Lecture notes on a minibinder for a Streptomyces toxin

The most distinctive residue of this site is an arginine, the only positively charged side chain in a patch made largely of aromatic residues, prolines and glycines, with a few acids. The patch belongs to a toxin from Streptomyces, and the binder is a small protein of three helices. Structures and outcomes alike are computed, and the binding effects described here would have to be confirmed by experiment.

Target sequence: MPVDLTGTCLTLDDGHPAVRFTRTYDHPADRVWQFVTDPDELEQWFPFRAEMELRPGGTIRFSGPDVPEFTGRVLAIDPPRHLSFEWGGDELHFDLEAVAERRTRFTLTNVLGEANTAARNGAGWEVCLGALDAKARGERFEGSHTGPSASWKEYYAGYLDAGAPSGAPVPGLD
Starting binder sequence: EKSDDIYIFMTILELDIFAKRIYDLFDKNGTINKKEKEELKKQLDKIEKVFEKKGDKEMLELFKELKKLLKKKK

Predicted complex (target, then binder):
């Protein structure tokens, strides 16, 4: 049962493995910047609450229910076009390009600390970005289904079928 | 509120970070002190409860392995 994958597994120029996603949203870059930097906005789609000191070298505090807090550091920032930061042994890069006054291309790159997490994280970002897609469409005004079109488990199977690097521990299939 | 799938992704990531922290402590110090062990065990128990509710046998086996590491003196 194939799912539509939107992520790409790649090796960056410096040799690091990564998973990359691109979305285009009908919002100005300043608004999309809020989606990806404001803790209350992030909490609606990102796997953690993230409270960010938005400056070079700033601390980011990640938290969630039932799990301990951890921290990362801002590696580079150029509002509203770029934010990169440390994320649990990985790096995340957020890139925004205004393609029109009210239309922004958002690229998420997860630079992986270990290549064998590619399928796991690819599936996770499909689910998370599905929620961001719904948020960006104004789900509240549509009154319909929101969020990702498939489960994490279905996306994971899709990435395995596509040959994405795997082997990291993952939840069992229900 | 987050969907169940995003929450699962969050807990997988926390487990990975946590396991790496345990391995790093053993690699650097050869042991983990009593207070660190107790705190790490409490955190591990919290994450384990998430996967117990889901009935996830593979993740529960991983938790058994991590708990064994916390008992090791090396």
């Amino acid at each position: 049962m194939p799912v539509d994958l939107t992520g790409t597994c790649l090796t960056l120029d410096d040799g690091h493995p990564a998973v990359r996603f691109t979305r285009t949203y009908d919002h100005p870059a300043d608004r999309v910047w809020q989606f990806v930097t404001d803790p209350d906005e992030l909490e609606q789609w990102f796997p953690f609450r993230a409270e960010m000191e938005l400056r070079p070298g700033g601390t980011i505090r990640f938290s969630g229910p039932d799990v301990p807090e951890f921290t990362g550091r801002v590696l580079a920032i150029d509002p509203p076009r770029h934010l990169s930061f440390e994320w649990g042994g990985d790096e995340l890069h957020f890139d925004l390009e205004a393609v029109a006054e009210r239309r922004t291309r958002f690229t998420l790159t997860n630079v992986l600390g270990e290549a064998n997490t590619a399928a796991r994280n690819g599936a996770g970002w499909e689910v998370c970005l599905g929620a961001l897609d719904a948020k960006a469409r104004g789900e509240r005004f549509e009154g319909s289904h929101t969020g990702p079109s498939a489960s994490w488990k279905e996306y994971y199977a899709g990435y395995l079928d596509a040959g994405a690097p795997s082997g990291a521990p993952v939840p069992g299939l229900d | 509120e987050k969907s169940d799938d995003i929450y699962i992704f969050m807990t997988i990531l926390e487990l990975d970070i946590f396991a790496k922290r345990i391995y790093d402590l053993f690699d650097k110090n050869g042991t983990i002190n009593k207070k660190e062990k107790e705190e790490l065990k409490k955190q591990l128990d919290k994450i384990e409860k998430v996967f117990e509710k889901k009935g996830d046998k593979e993740m529960l086996e991983l938790f058994k392995e991590l708990k064994k590491l916390l008992k090791k003196k090396k």

The arginine is Arg120 of the target. In the starting model, the binder's Asp16 formed a salt bridge with it. The binder's first helix supplied most of the interface, with Phe9, Met10 and Leu13 facing the target's hydrophobic surface. Near the start of the chain, the side chains of Lys2 and Asp5 hydrogen-bonded to the target's backbone, Lys2 at Glu43 and Phe46, and Asp5 at Trp152. The third helix added contacts near the target's C-terminal end. In each step below, substitutions were made in the parent sequence, meaning the best design so far, and were kept only if predicted binding improved.

1. Step 1 combined F9L/L13V/K20S, all in the first helix, and was predicted to diminish binding greatly. In the parent sequence, Phe9 lay against Pro47, Asn121, Gly124, Trp125 and Cys128 of the target, Leu13 met Pro47, Phe48 and Trp87, and Lys20 had only slight contact with Gly89. The new model was too uncertain to show what replaced these contacts. Leu9 lacks an aromatic ring and Val13 is smaller than leucine, so poorer filling of the hydrophobic surface is a plausible cause, though the three effects cannot be separated. None was carried forward.

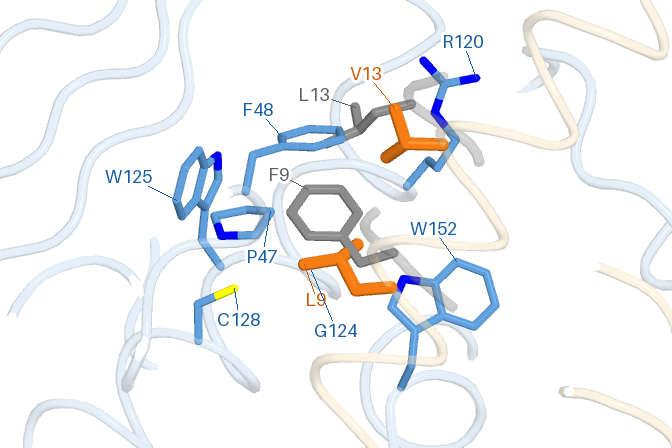
Close-up of F9L and L13V, with the old side chains in gray, the new ones in orange and target residues including Pro47, Trp125 and Trp152 in blue. Dashes in these pictures mark polar contacts in a single prediction; only those that persist from model to model count as bonds in the text.

2. Step 2 joined E14R in the first helix to F51L in the second and L62V in the third. Predicted binding was greatly reduced. Glu14 had rested against the target's Phe48, Val67 and Phe70, and Leu62 against Pro169, while Phe51 had no steady contact with the target. No reliable new contacts could be read. E14R reverses a charge, which may have mattered, but the contacts show no charged partner for Glu14 and do not settle the question. The parent sequence stayed as it was.

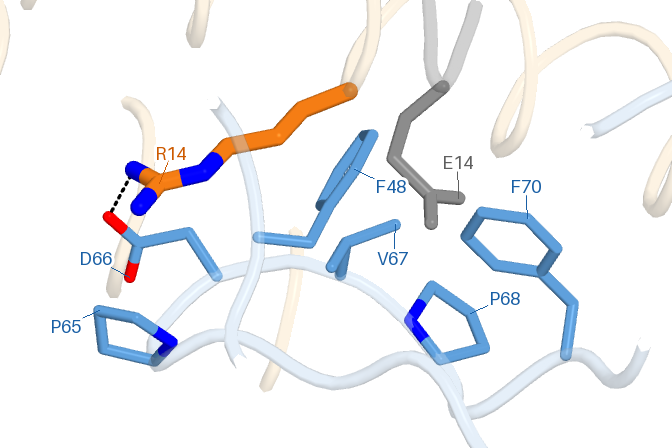
Close-up of E14R, with target residues including Phe48, Asp66, Val67 and Phe70.

3. Step 3 brought together D16Q in the first helix, D56W in the loop before the third, and E58V in the third helix. It was expected to reduce affinity by a large margin. Asp16 had paired with the target's Arg120, Asp56 had grazed Pro171 and Gly172, and Glu58 had lain against Gly172. The modelled interface was left unclear. Glutamine is polar but uncharged, so it cannot keep the salt bridge with Arg120. That is a likely contributor, though not an isolated one. All three substitutions were dropped.

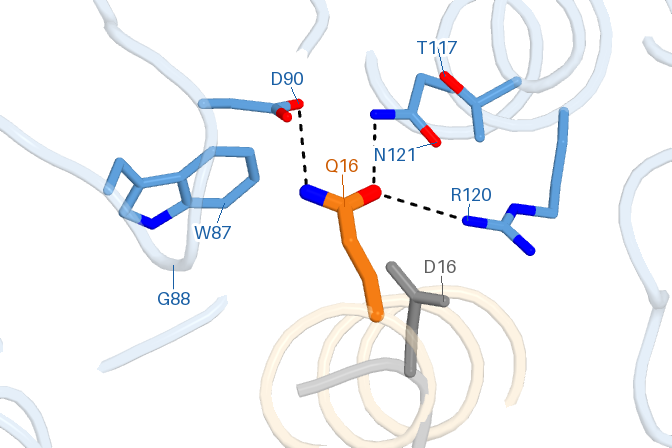
Close-up of D16Q, with target residues including Trp87, Thr117, Arg120 and Asn121.

4. Step 4 tested L13R/I17M/E58P, two substitutions in the first helix and one in the third, and was predicted to be deleterious. Leu13 had been in contact with the target's Pro47, Phe48 and Trp87, Ile17 with Phe70 and Gly88, and Glu58 with Gly172. The new arrangement could not be resolved with confidence. Arginine would bring a positive charge to the hydrophobic surface that Leu13 had covered, which probably counted against the combination. The parent sequence was again retained.

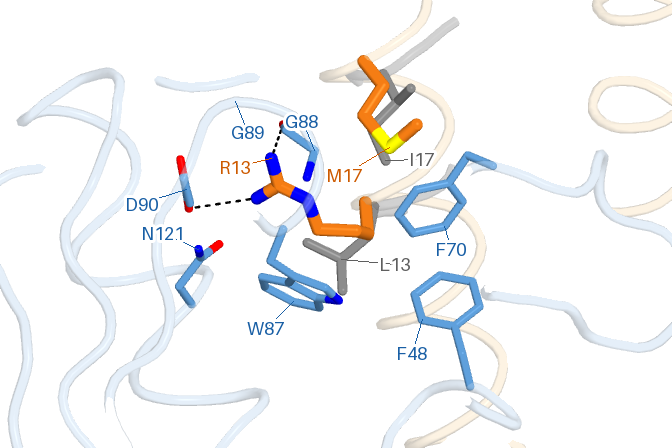
Close-up of L13R and I17M, with target residues including Phe48, Phe70, Trp87 and Gly88.

5. Step 5 paired I6F/Y7F in the first helix with K54I in the second. Predicted binding was reduced. Ile6 had touched the target's Val127 and Cys128, and Tyr7 had touched Pro65, whereas Lys54 had made no lasting contact. No trustworthy replacement contacts emerged. Phenylalanine is bulkier than isoleucine and may have fitted less well beside Val127 and Cys128, but the other two substitutions could equally have contributed. None passed into the parent sequence.

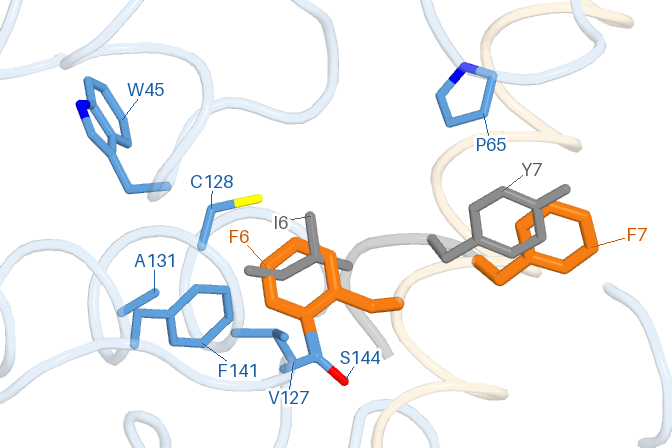
Close-up of I6F and Y7F, with target residues including Trp45, Pro65, Val127 and Cys128.

6. Step 6 placed I6L/F9V/M10F together in the first helix, and was predicted to diminish binding strongly. Here Ile6 had met the target's Val127 and Cys128, Phe9 had covered Pro47, Asn121, Gly124, Trp125 and Cys128, and Met10 had reached Pro47, Phe48, Pro65 and Val67. The model of the altered complex was indistinct. Valine is much smaller than phenylalanine and has no ring, so Val9 may have left part of this surface uncovered. The blame still has to be shared among the three, and the parent sequence did not change.

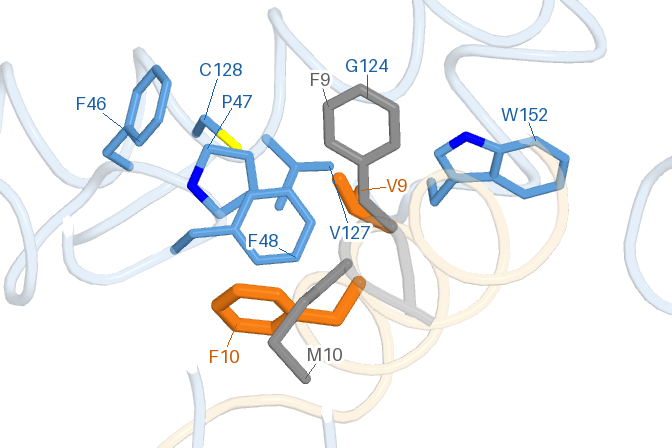
Close-up of F9V and M10F, with target residues including Pro47, Phe48, Gly124 and Cys128.

7. Step 7 made one substitution, K20Y, near the end of the first helix, and it was expected to reduce affinity. Lys20 had only brushed the target's Gly89, and the position of Tyr20 could not be predicted reliably. The substitution removes a positive charge and adds a ring with a polar hydroxyl, but the slight original contact does not explain the loss. Lys20 stayed.

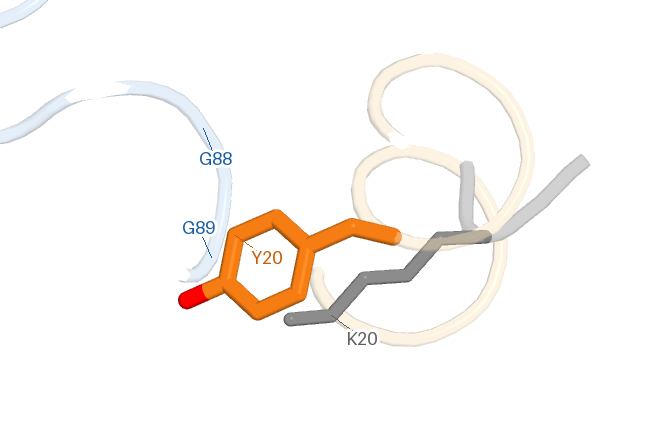
Close-up of K20Y, with the target's Gly88 and Gly89.

8. Step 8 made the single substitution I47K in the second helix, and predicted binding was improved. Ile47 had made only slight contact with the target's Asp66 and Val67. The side chain of Lys47 instead hydrogen-bonded to the backbone of Asp66. Elsewhere, Asp16 kept its salt bridge with Arg120 but lost its closer packing there, and Ile17 lost its contact with Gly88. The new polar contact probably outweighed these losses. I47K was carried forward.

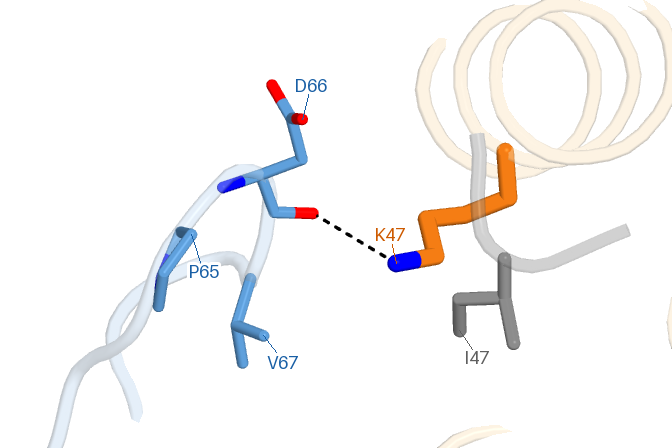
Close-up of I47K, with the target's Pro65, Asp66 and Val67.

9. Step 9 introduced I8F/I12L/I17V, all in the first helix, and was predicted to be beneficial. Ile8 had touched the target's Trp152, and Phe8 touched both Trp152 and Pro171. Leu12 kept the contacts of Ile12 with Arg120, Trp152 and Pro171, and Val17 kept that of Ile17 with Phe70. The binder's Glu58 also gained contact with Pro171. The broad aromatic ring of Phe8 may have helped by covering more hydrophobic surface, though no single substitution can claim the gain. All three joined the parent sequence.

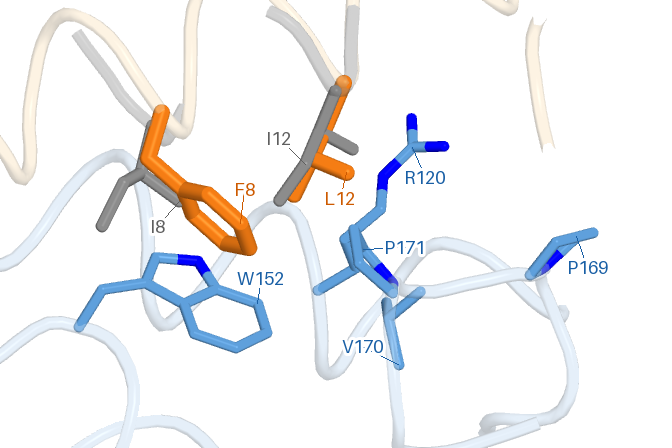
Close-up of I8F and I12L, with target residues including Arg120, Trp152 and Pro171.

10. Step 10 changed only Glu14 of the first helix, by E14K, and was predicted to be strongly deleterious. Glu14 had lain against the target's Val67, and no dependable contacts could be assigned to Lys14. With nothing else altered, the loss belongs to this substitution. It turns a negative charge into a positive one, so the site appears sensitive to charge here, although the contacts reveal no partner that would explain why. Glu14 was kept.

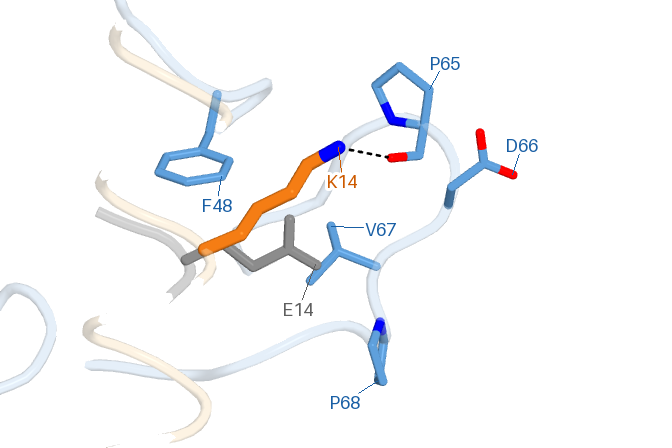
Close-up of E14K, with target residues including Phe48, Pro65, Asp66 and Val67.

11. Step 11 combined K20F/Y23R in the first helix with E65I in the third, and was predicted to boost binding. Lys20 had been in contact with the target's Gly89, and Phe20 covered both Gly88 and Gly89. Tyr23 had no steady contact, but Arg23 formed a salt bridge with Glu114. Position 65 stayed clear of the target before and after, and the binder's Phe18 lost its contact with Pro68. The attraction between Arg23 and Glu114 is a plausible source of the gain, but it was not tested alone. All three substitutions were carried forward.

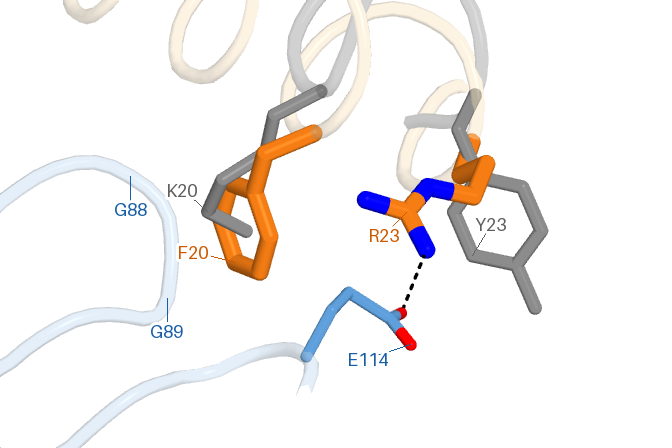
Close-up of K20F and Y23R, with the target's Gly88, Gly89 and Glu114.

12. Step 12 made M10A in the first helix, D27I in the loop after it and L60E in the third helix. Predicted binding was greatly reduced. Met10 had reached the target's Pro47, Phe48, Pro65 and Val67, but Ala10 kept only Pro47 and Phe48. Positions 27 and 60 had no steady contact in either model. The salt bridge between Arg23 and Glu114 disappeared, as did the contacts of Phe8 and Glu58 with Pro171, while Lys47 gained Pro68 and the side chain of Glu58 hydrogen-bonded to the backbone of Gly172. Alanine's short side chain probably accounts for the narrower reach at position 10, but not necessarily for the whole loss. The parent sequence stood.

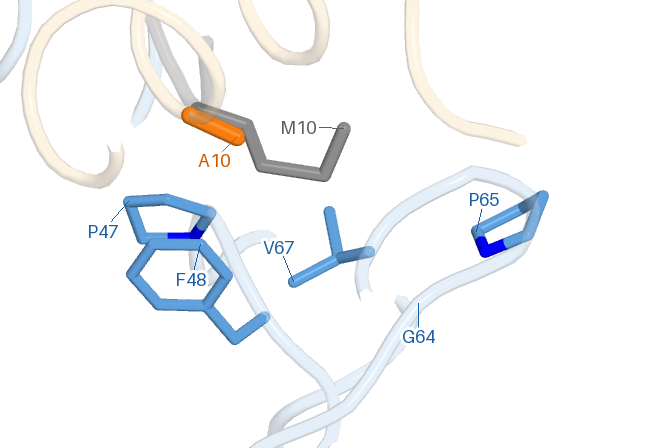
Close-up of M10A, with target residues including Pro47, Phe48, Pro65 and Val67.

13. Step 13 made F9Y alone in the first helix, and it was expected to reduce affinity greatly. Phe9 had sat against the target's Pro47, Asn121, Gly124, Trp125 and Cys128, and the model gave no clear placement for Tyr9. Tyrosine keeps the ring and adds a polar hydroxyl, so the likely problem is fitting that extra group into a closely covered, mostly hydrophobic area. Phe9 remained.

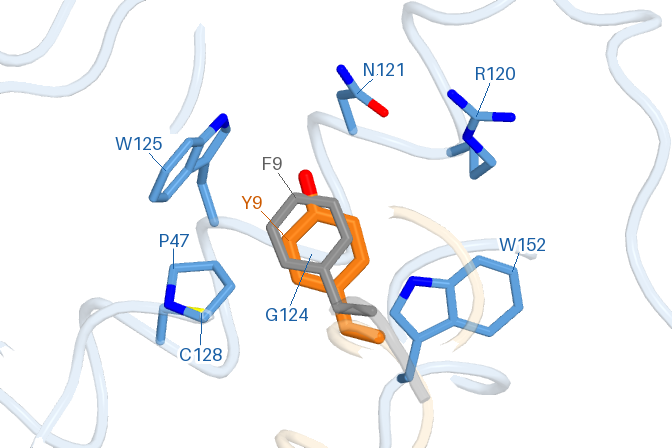
Close-up of F9Y, with target residues including Pro47, Asn121, Trp125 and Cys128.

14. Step 14 put E61V/F63R/K72R into the third helix, and was predicted to diminish binding by a wide margin. None of these positions had steady contact with the target, before or after. Elsewhere, Phe8 lost Pro171 and Lys47 lost its hydrogen bond to the backbone of Asp66, while Met10 gained Gly64 and Glu14 gained Phe48. The direct contacts therefore do not explain the result. An effect on the binder's own fold is possible but unproven, and the three were not kept.

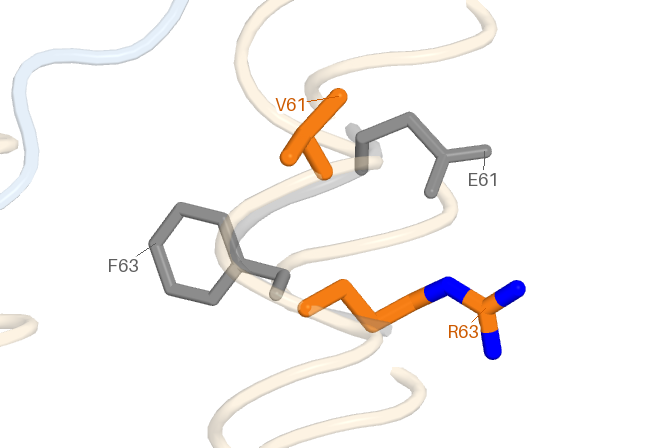
Close-up of E61V and F63R, where no target residue is close enough to be drawn.

15. Step 15 combined M10A/T11L in the first helix with G55K in the loop before the third, and was predicted to be highly deleterious. Ala10 again kept Pro47 and Phe48 of the target but lost Pro65 and Val67. Positions 11 and 55 made no steady contact in either model, although the binder's Lys54 gained a salt bridge with Asp66. The smaller side chain at position 10 is a reasonable suspect, since the same contacts vanished in step 12, yet it has never been tested alone. The parent sequence was unchanged.

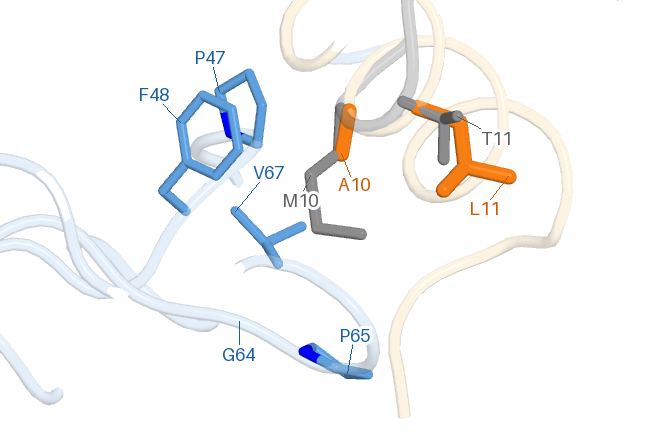
Close-up of M10A and T11L, with target residues including Pro47, Phe48, Pro65 and Val67.

16. Step 16 joined L12H/D16R in the first helix to Q43E in the second. Predicted binding was much reduced. Leu12 had contacted the target's Arg120, Trp152 and Pro171, Asp16 had held its salt bridge with Arg120, and Gln43 had touched Pro68. The altered interface could not be modelled with any certainty. Arg16 would set a positive charge near the positive Arg120, and repulsion is the most likely single contributor, though the combination hides its share. None was carried forward.

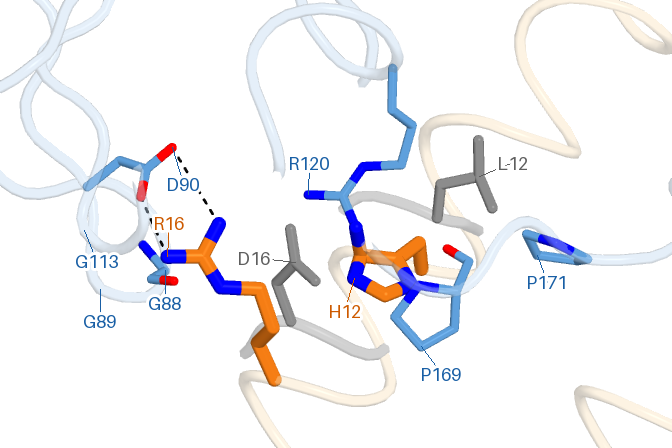
Close-up of L12H and D16R, with target residues including Gly88, Arg120, Pro169 and Pro171.

17. Step 17 made only M59K, in the third helix, and was predicted to diminish binding severely. Met59 had rested on the target's Pro171, but Lys59 made no steady contact. Phe8 also lost Pro171, and Glu58 lost both Pro171 and Gly172, while Phe18 regained Pro68. A charged side chain is a poorer match for proline than the hydrophobic methionine, which probably helped loosen this edge. Met59 stayed.

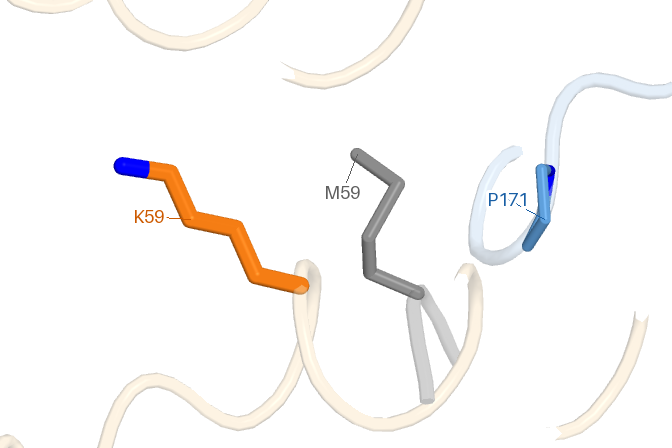
Close-up of M59K, with the target's Pro171.

18. Step 18 combined F9M in the first helix with K47L/V50I in the second, and was expected to reduce affinity sharply. Phe9 had covered the target's Pro47, Asn121, Gly124, Trp125 and Cys128, the side chain of Lys47 had hydrogen-bonded to the backbone of Asp66, and Val50 had touched Asp66. No firm new contacts could be read. Leucine's side chain cannot form a hydrogen bond, so Leu47 must give up that link, a probable but not isolated part of the loss. The parent sequence remained that of step 11.

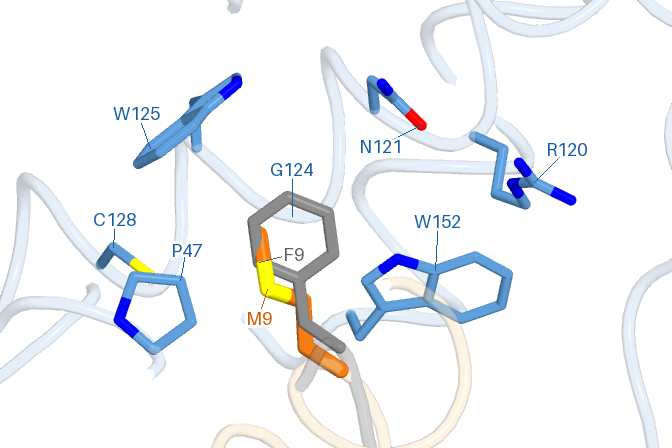
Close-up of F9M, with target residues including Pro47, Asn121, Trp125 and Cys128.

The overall best design therefore carried I8F/I12L/I17V/K20F/Y23R/I47K/E65I, and its predicted binding was far better than that of the starting design.

Final binder sequence: EKSDDIYFFMTLLELDVFAFRIRDLFDKNGTINKKEKEELKKQLDKKEKVFEKKGDKEMLELFKILKKLLKKKK

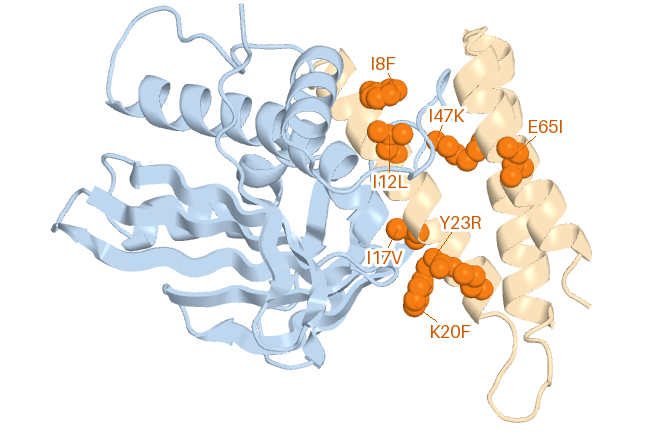
The whole final complex, with the target in pale blue, the binder in pale orange and the side chains that differ from the start as orange spheres.

What does this target want from a binder? The predictions favor a first helix that presents a largely hydrophobic face with a few well-placed charges. Position 9 is the clearest case: they favor phenylalanine, since tyrosine alone was costly and leucine, valine and methionine each appeared in combinations that lost. Position 10 seems to want a long, flexible hydrophobic side chain such as methionine, and position 13 a leucine, though neither was tested alone. Phenylalanine at 8 and leucine at 12 suit the surface of Trp152 and Pro171.

For charge, the predictions favor aspartate at 16, facing Arg120, and glutamate at 14, where lysine alone was harmful. Arginine at 23, opposite Glu114, came with a gain shared with phenylalanine at 20, where tyrosine alone had lost in an earlier parent sequence. In the second helix, lysine at 47 is well supported by its hydrogen bond to the backbone of Asp66. In the third, methionine at 59 should stay hydrophobic against Pro171.

The predictions advise against placing positive charge near Arg120, trimming the large side chains that cover the hydrophobic surface, or adding polar groups at position 9. They also caution against treating positions away from the target as free to change, because the combined substitutions at 61, 63 and 72 were costly without touching it.